Minibinder design against a Cohnella LytTR family protein

A histidine on a target helix is the most distinctive residue of this site, meeting both charged and nonpolar side chains from the binder. The target is a LytTR family transcriptional regulator DNA-binding domain-containing protein from Cohnella, possibly a single domain of it, and the binder is a 66-residue helical miniprotein. All structures and outcomes here are computed predictions about the interface, not measurements.

Target sequence: MNQPVTRDRNNNSEVIMMDMEDVLYIQTEDGAVVFHTPEGSFYPLIPSLSMYAKHTEALGFEKLDRTNLVNMKKVKEFDLKHGLVYFEEQISSNSRSQSAIVAFMNIGKLKEMIMTWIERNTK

Starting binder: MSEELTEEEKQERELREIRRRALKVVKRRLARRLARGLVSPESAPKVLETEKAMVKQFVESLRALA

Co-folded model of the target and the binder:
């Protein structure tokens, strides 16, 4: 699925089409909705997390915190203790790869779903 | 009034609203970019046509999702 985005948080740059398969997670940040990819951040024309929650469920996006939508097809690792999912397997480098928050209040409900996706994604 | 709509009719109504909202953003952005000199008056009609086509493609891709 392709969608129109800009590189500019203030929406002053030209519109480009972005492939949702490249999105790792969507996050509300300082009043903006941000699409995080390995190549950087993008901003949608309609900054509504709830709209994307409704329309991206079929693409494997799940709400792990009230402020995010996470592409579960991209999740490779879960740090249950700190409530974080990662999109790369951690290889002793200590470089911090991108991560998304799992709300502590929801970890019990979400743990099995997250681990099921990770097993599917890492085989 | 929307109480009696089928799921298909609810989806189409929502897609129409998404299209309306996106086009409103496109038009407001174009006016702002013109005022700031980021788009010339000569190029503005083509920019609008291009961004409208992107909105149409977006709505069509949302419709294709189950």
């Amino acid at each position: 699925m392709n969608q129109p985005v800009t590189r500019d948080r203030n929406n002053n740059s030209e519109v480009i089409m972005m492939d949702m398969e490249d999105v790792l997670y969507i996050q509300t940040e300082d009043g903006a909705v941000v699409f995080h990819t390995p190549e950087g951040s993008f901003y949608p024309l309609i900054p509504s997390l709830s709209m994307y929650a409704k329309h991206t469920e079929a693409l494997g996006f799940e709400k792990l915190d009230r402020t995010n939508l996470v592409n579960m097809k991209k999740v490779k690792e879960f740090d249950l203790k700190h409530g974080l999912v990662y999109f790369e397997e951690q290889i002793s480098s200590n470089s911090r790869s991108q991560s998304a928050i799992v709300a502590f209040m929801n970890i019990g409900k979400l743990k099995e779903m997250i681990m099921t996706w990770i097993e599917r994604n890492t085989k | 009034m929307s109480e009696e709509l089928t799921e298909e009719e609810k989806q189409e109504r929502e897609l129409r609203e998404i299209r309306r909202r996106a086009l409103k953003v496109v038009k407001r952005r174009l006016a702002r970019r013109l005022a700031r000199g980021l788009v010339s008056p000569e190029s503005a009609p083509k920019v609008l046509e291009t961004e409208k086509a992107m909105v149409k493609q977006f709505v069509e891709s949302l419709r294709a999702l189950a």

The binder's first helix runs from the target's Lys54 and His55, past Ile46 and Leu45, to a loop containing Asn11 and Asn12. Its second helix covers the target's Val15, Met17 and N-terminal strand, and also reaches His55. Every replacement is in the binder. Each trial is made from and compared with the best design so far, and only improvements are carried forward.

In the first trial, the Ser61Glu and Leu62Lys variant is predicted to lose much of its affinity, and it has no reliable binding pose. Both positions are late in the second helix, where Ser61 hydrogen bonds to the backbone of the target's Asn2, Leu62 touches His55, and both rest against Met1. Charges may be costly beside that methionine, though the pair leaves the blame undivided.

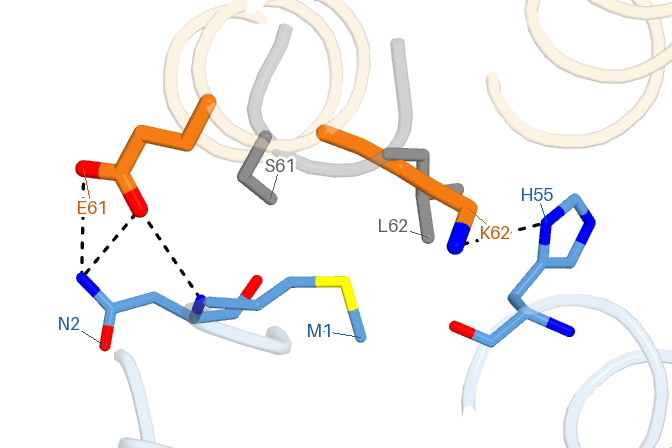
Ser61Glu and Leu62Lys near the target's Met1, Asn2 and His55, with old side chains gray, new ones orange and target residues blue. Throughout, dashed lines are the polar contacts of just the one model drawn; some don't hold up in repeat predictions, and the text doesn't count them.

According to the structural model, Arg33Asn with Phe58Ile sharply decreases binding, leaving the binder's placement uncertain. Arg33, on the first helix, had bonded to the backbone of the target's Asn12, while Phe58, on the second, lay against the target's Gln3, Pro4 and Tyr52. Both new side chains are shorter, and either could fall short of its partners.

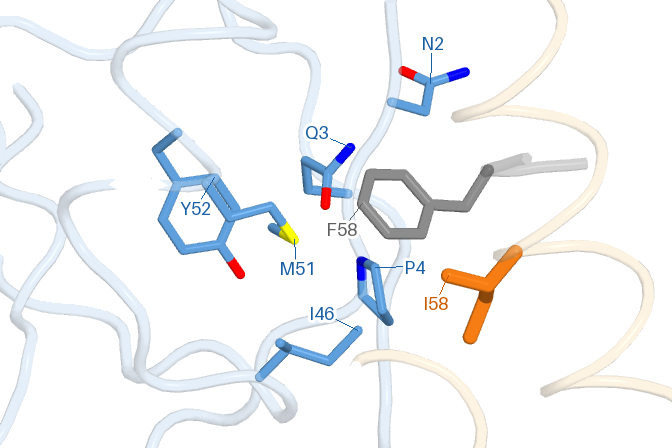
Phe58Ile with the target's Gln3, Pro4, Tyr52 and nearby residues.

For Arg36Leu, the predicted verdict is stabilizing for binding. Near the end of the first helix, arginine hydrogen bonds to the target's Asn12, whereas leucine only grazes it. The contacts do not explain the gain, although dropping a charge from an arginine-rich helix might help. Leu36 is carried forward.

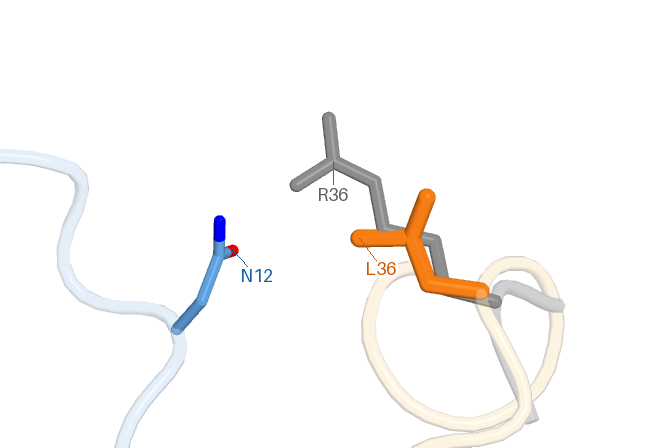
Arg36Leu beside the target's Asn12.

The Glu51Ile and Phe58Leu variant is expected to lose a great deal of affinity, with no dependable pose. The binder's Glu51, in the second helix, had rested against the target's Val15. Isoleucine looks like a reasonable partner for valine, but it arrives along with the loss of the ring at 58, so neither replacement can be judged alone.

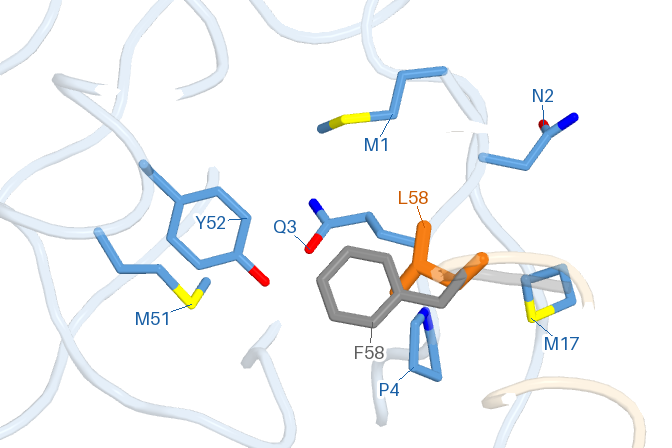
Phe58Leu, with the variant laid onto the earlier pose, near the target's Gln3, Pro4 and Tyr52.

In the model, Ile18Leu with Phe58Ile greatly decreases binding, and no convincing complex forms. Ile18, on the first helix, had touched the target's Met51 and His55, and leucine changes its shape without changing its size. Isoleucine at 58 is shared with an earlier failure, which casts suspicion on it without isolating it.

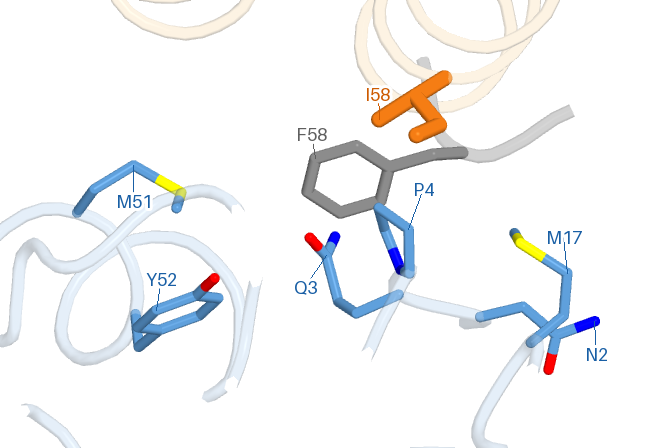
Phe58Ile among target residues including Pro4, Met51 and Tyr52.

Arg21Glu with Met54Gln is computed to be roughly neutral for binding and is not kept. Position 21 on the first helix stays against the target's Ile46 despite the charge reversal, and position 54 on the second stays against Val15 and Met17. These contacts probably rely on the carbon stems of the side chains more than on their tips.

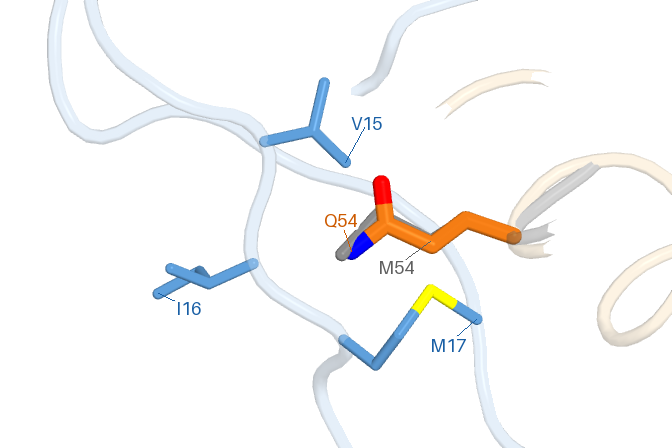
Met54Gln beside the target's Val15, Ile16 and Met17.

The Phe58Met variant is predicted to lose affinity for the target. Methionine keeps the contact with the target's Pro4 but gives up Gln3 and Tyr52. In these surroundings, the slender chain seems to cover less of the surface than the ring does.

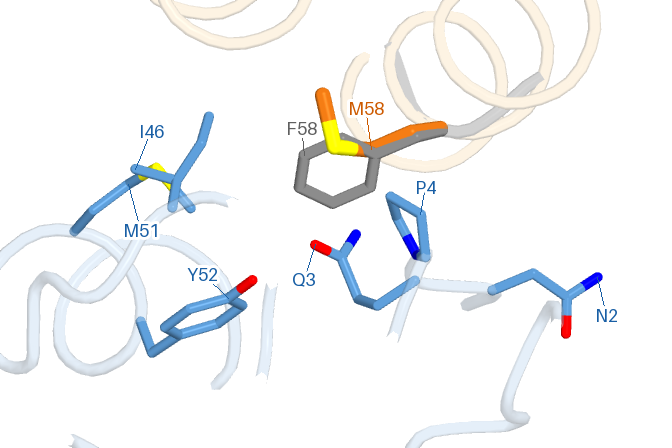
Phe58Met with the target's Gln3, Pro4, Ile46 and Tyr52.

According to the structural model, Leu62Met leaves binding essentially unaffected, and it is set aside. Methionine meets the target's Met1 and His55 just as leucine does, so either nonpolar side chain appears to serve.

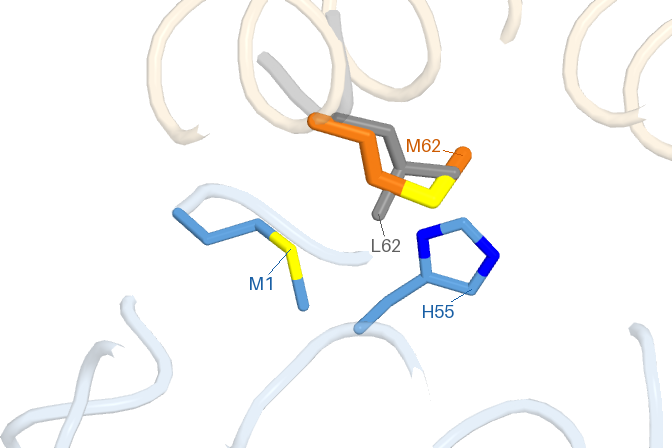
Leu62Met next to the target's Met1 and His55.

For Phe58Met and Leu62Met together, the modelled verdict is stabilizing, although neither helps alone. Met58 now touches the target's Gln3, Pro4 and Ile46, while Met62 keeps Met1 and His55. The binder's Leu65 gains the target's Ala58, and the binder's Gln57 slips away from Met17. Two flexible side chains a helical turn apart may let the helix settle a little differently. Both join Leu36 in the best design so far.

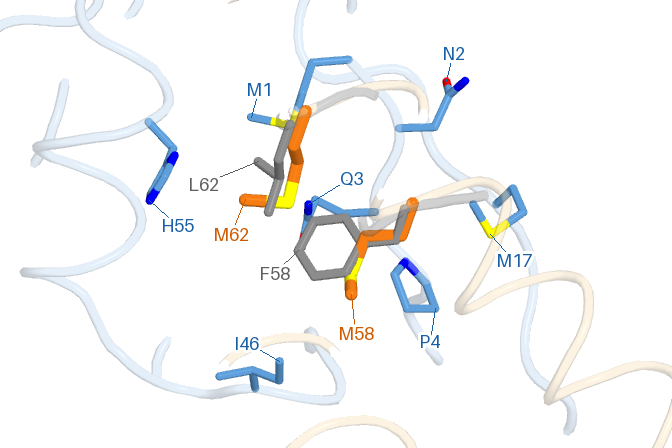
Phe58Met and Leu62Met with the target's Met1, Gln3, Pro4, Ile46 and His55.

The Glu51Pro and Met58Ala variant should, by prediction, lose much of its affinity, and its pose is unresolved. Proline can disrupt the second helix where it passes the target's Val15, and alanine is too small to replace methionine against Gln3, Pro4 and Ile46. Either might be enough.

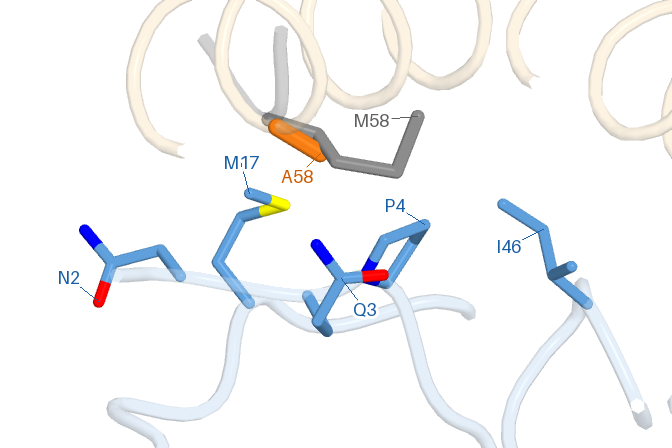
Met58Ala near the target's Gln3, Pro4 and Ile46.

The model has Val25Ala with Met54Val leaving binding about the same, so neither is retained. Ala25, on the first helix, scarcely reaches the target's Leu45, against which valine had rested. Val54 keeps the target's Met17 and trades Val15 for Pro4. The binder's Arg29 shifts its packing from Asn11 to Val15, and Arg21 leaves Ile46. The gains may offset the losses.

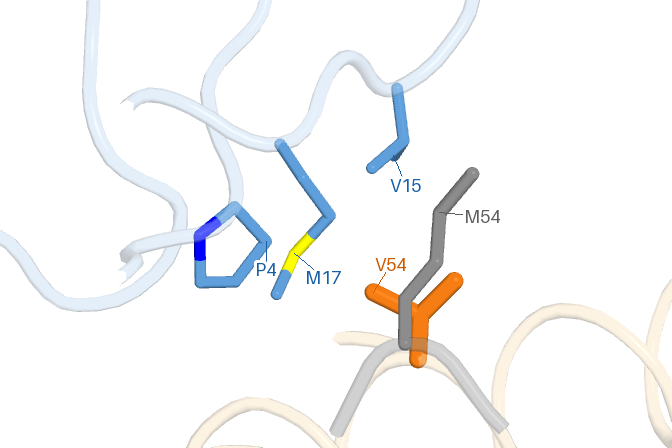
Met54Val with the target's Pro4, Val15 and Met17.

Met62Glu is predicted to be strongly destabilizing for binding. Glutamate still lies against the target's Met1 and His55, and even adds hydrogen bonds to Gln3 and His55. However, the binder's Glu14 loses its hydrogen bond to His55 and its packing on Lys54 and His55. The new carboxylate may compete for the histidine while paying a price for partial burial.

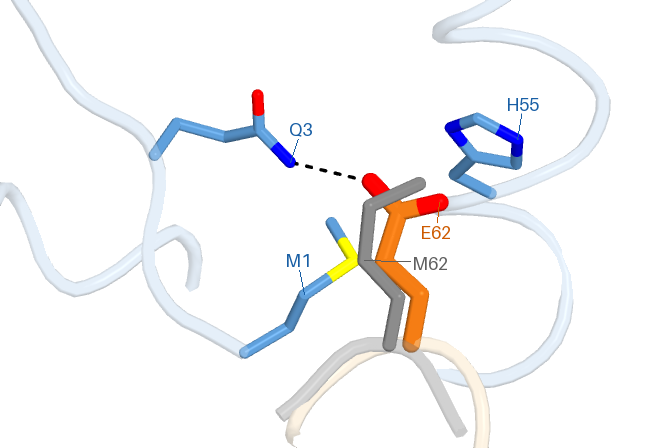
Met62Glu with the target's Met1, Gln3 and His55.

The Val59Ile and Ala66Gln variant is expected to match the affinity of the best design so far, and is not adopted. Position 59 in the second helix has no lasting target contact either way, and glutamine at the binder's C-terminus just brushes the target's His55.

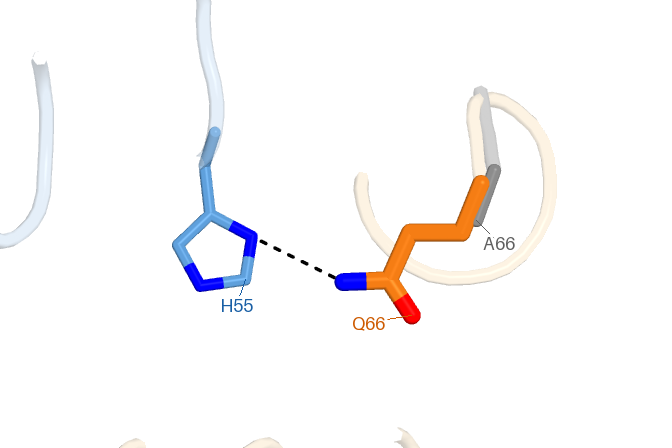
Ala66Gln near the target's His55.

According to the structural model, Ser40Lys leaves binding about where it is, and serine stays. The position is in the loop between the binder's helices, where neither side chain holds a contact with the target.

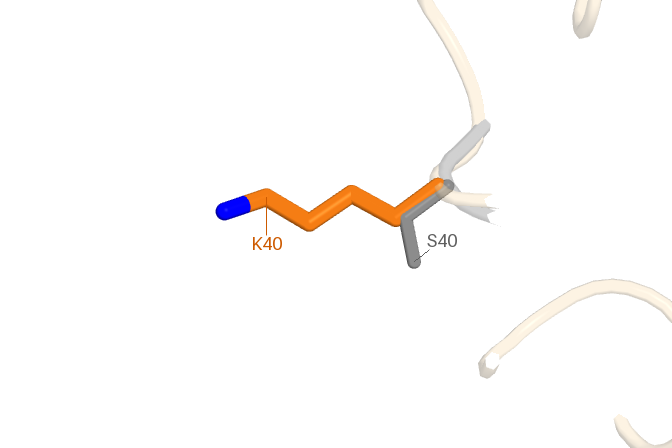
Ser40Lys, with no target residue close enough to be drawn.

For Arg33His with Gln57Leu, the computed verdict is strongly destabilizing, and the binder adopts a different pose. Arg33 had bonded to the backbone of the target's Asn12, whereas His33 bonds to that of Asn11 and touches Val15 and Leu45. Position 57 moves from the fringe of the target's Met17 to His55. The new contacts seem to reflect a poorer placement, which either replacement could have prompted.

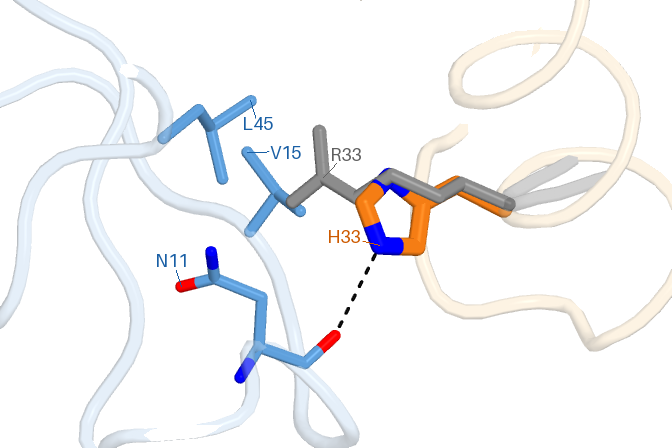
Arg33His, with the old binder laid onto the new pose, near the target's Asn11, Val15 and Leu45.

The Glu51Met and Met62Leu variant is predicted to lose affinity heavily, with no trustworthy pose. Restoring leucine by the target's Met1 and His55 recreates the earlier Phe58Met variant, which has weaker modelled binding but still docks. The further collapse therefore points to Glu51Met, though the contact with the target's Val15 does not reveal why glutamate would matter.

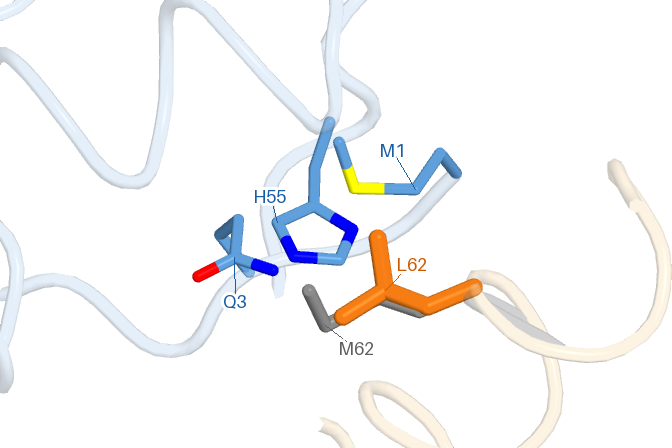
Met62Leu, with the variant laid onto the earlier pose, beside the target's Met1, Gln3 and His55.

In the model, Glu14Asn with Ala22Leu, both on the first helix, decreases binding. Asn14 keeps the hydrogen bond to the target's His55 but loses the salt bridge to Lys54 and the packing on both. Leu22 extends alanine's contact with the target's Ile46 to Pro4 and Leu45. The lost charge pair is a plausible cause, but so is crowding by leucine.

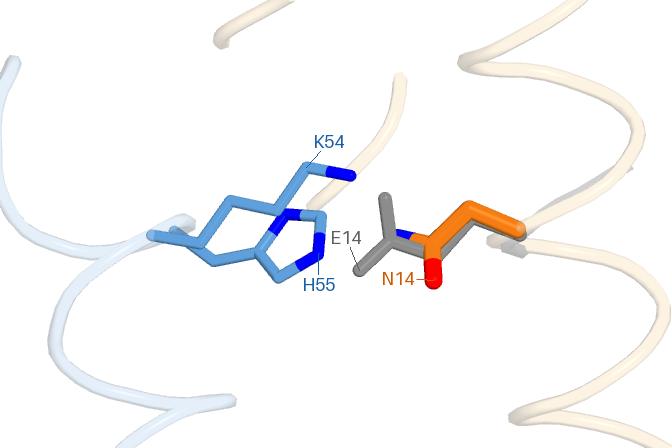
Glu14Asn with the target's Lys54 and His55.

The best design overall carries Arg36Leu, Phe58Met and Leu62Met. It has a confidently modelled interface and is predicted to bind far better than the starting binder.

Final binder: MSEELTEEEKQERELREIRRRALKVVKRRLARRLALGLVSPESAPKVLETEKAMVKQMVESMRALA

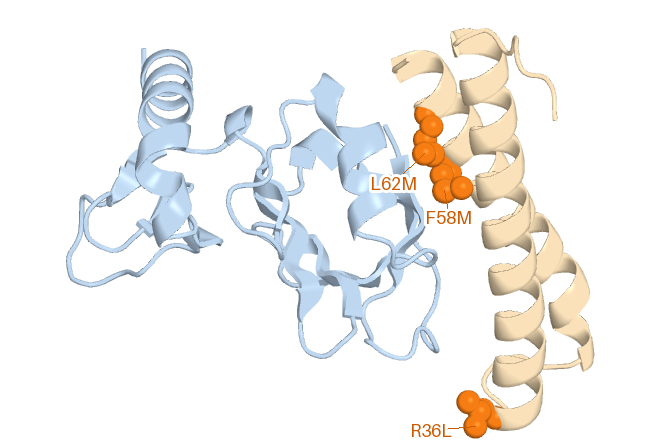
The final complex, with the target pale blue, the binder pale orange and side chains that differ from the start as orange spheres.

The predictions favor nonpolar side chains at binder positions 58 and 62, covering the target's N-terminal residues, Ile46 and His55. Paired methionines do best, while methionine at 58 with leucine at 62 does worse than the original phenylalanine. Ile18, Ser61 and Leu65 complete this region. The favored polar framework has Glu14 facing the target's Lys54 and His55, and Arg29, Arg32 and Arg33 bonding to the backbone of its asparagine-rich loop, though none of these is tested alone. Leucine is preferred to arginine at 36, and Glu51 is best retained.

Positions 21, 25 and 54 tolerate the paired changes tried, and 40, 59 and 66 make little difference. The predictions argue against a charge at 62, even one that adds hydrogen bonds. Small or branched aliphatic side chains at 58, shorter ones at 33 and replacements at 51 also call for caution, since every variant carrying one fares badly, although always alongside another replacement.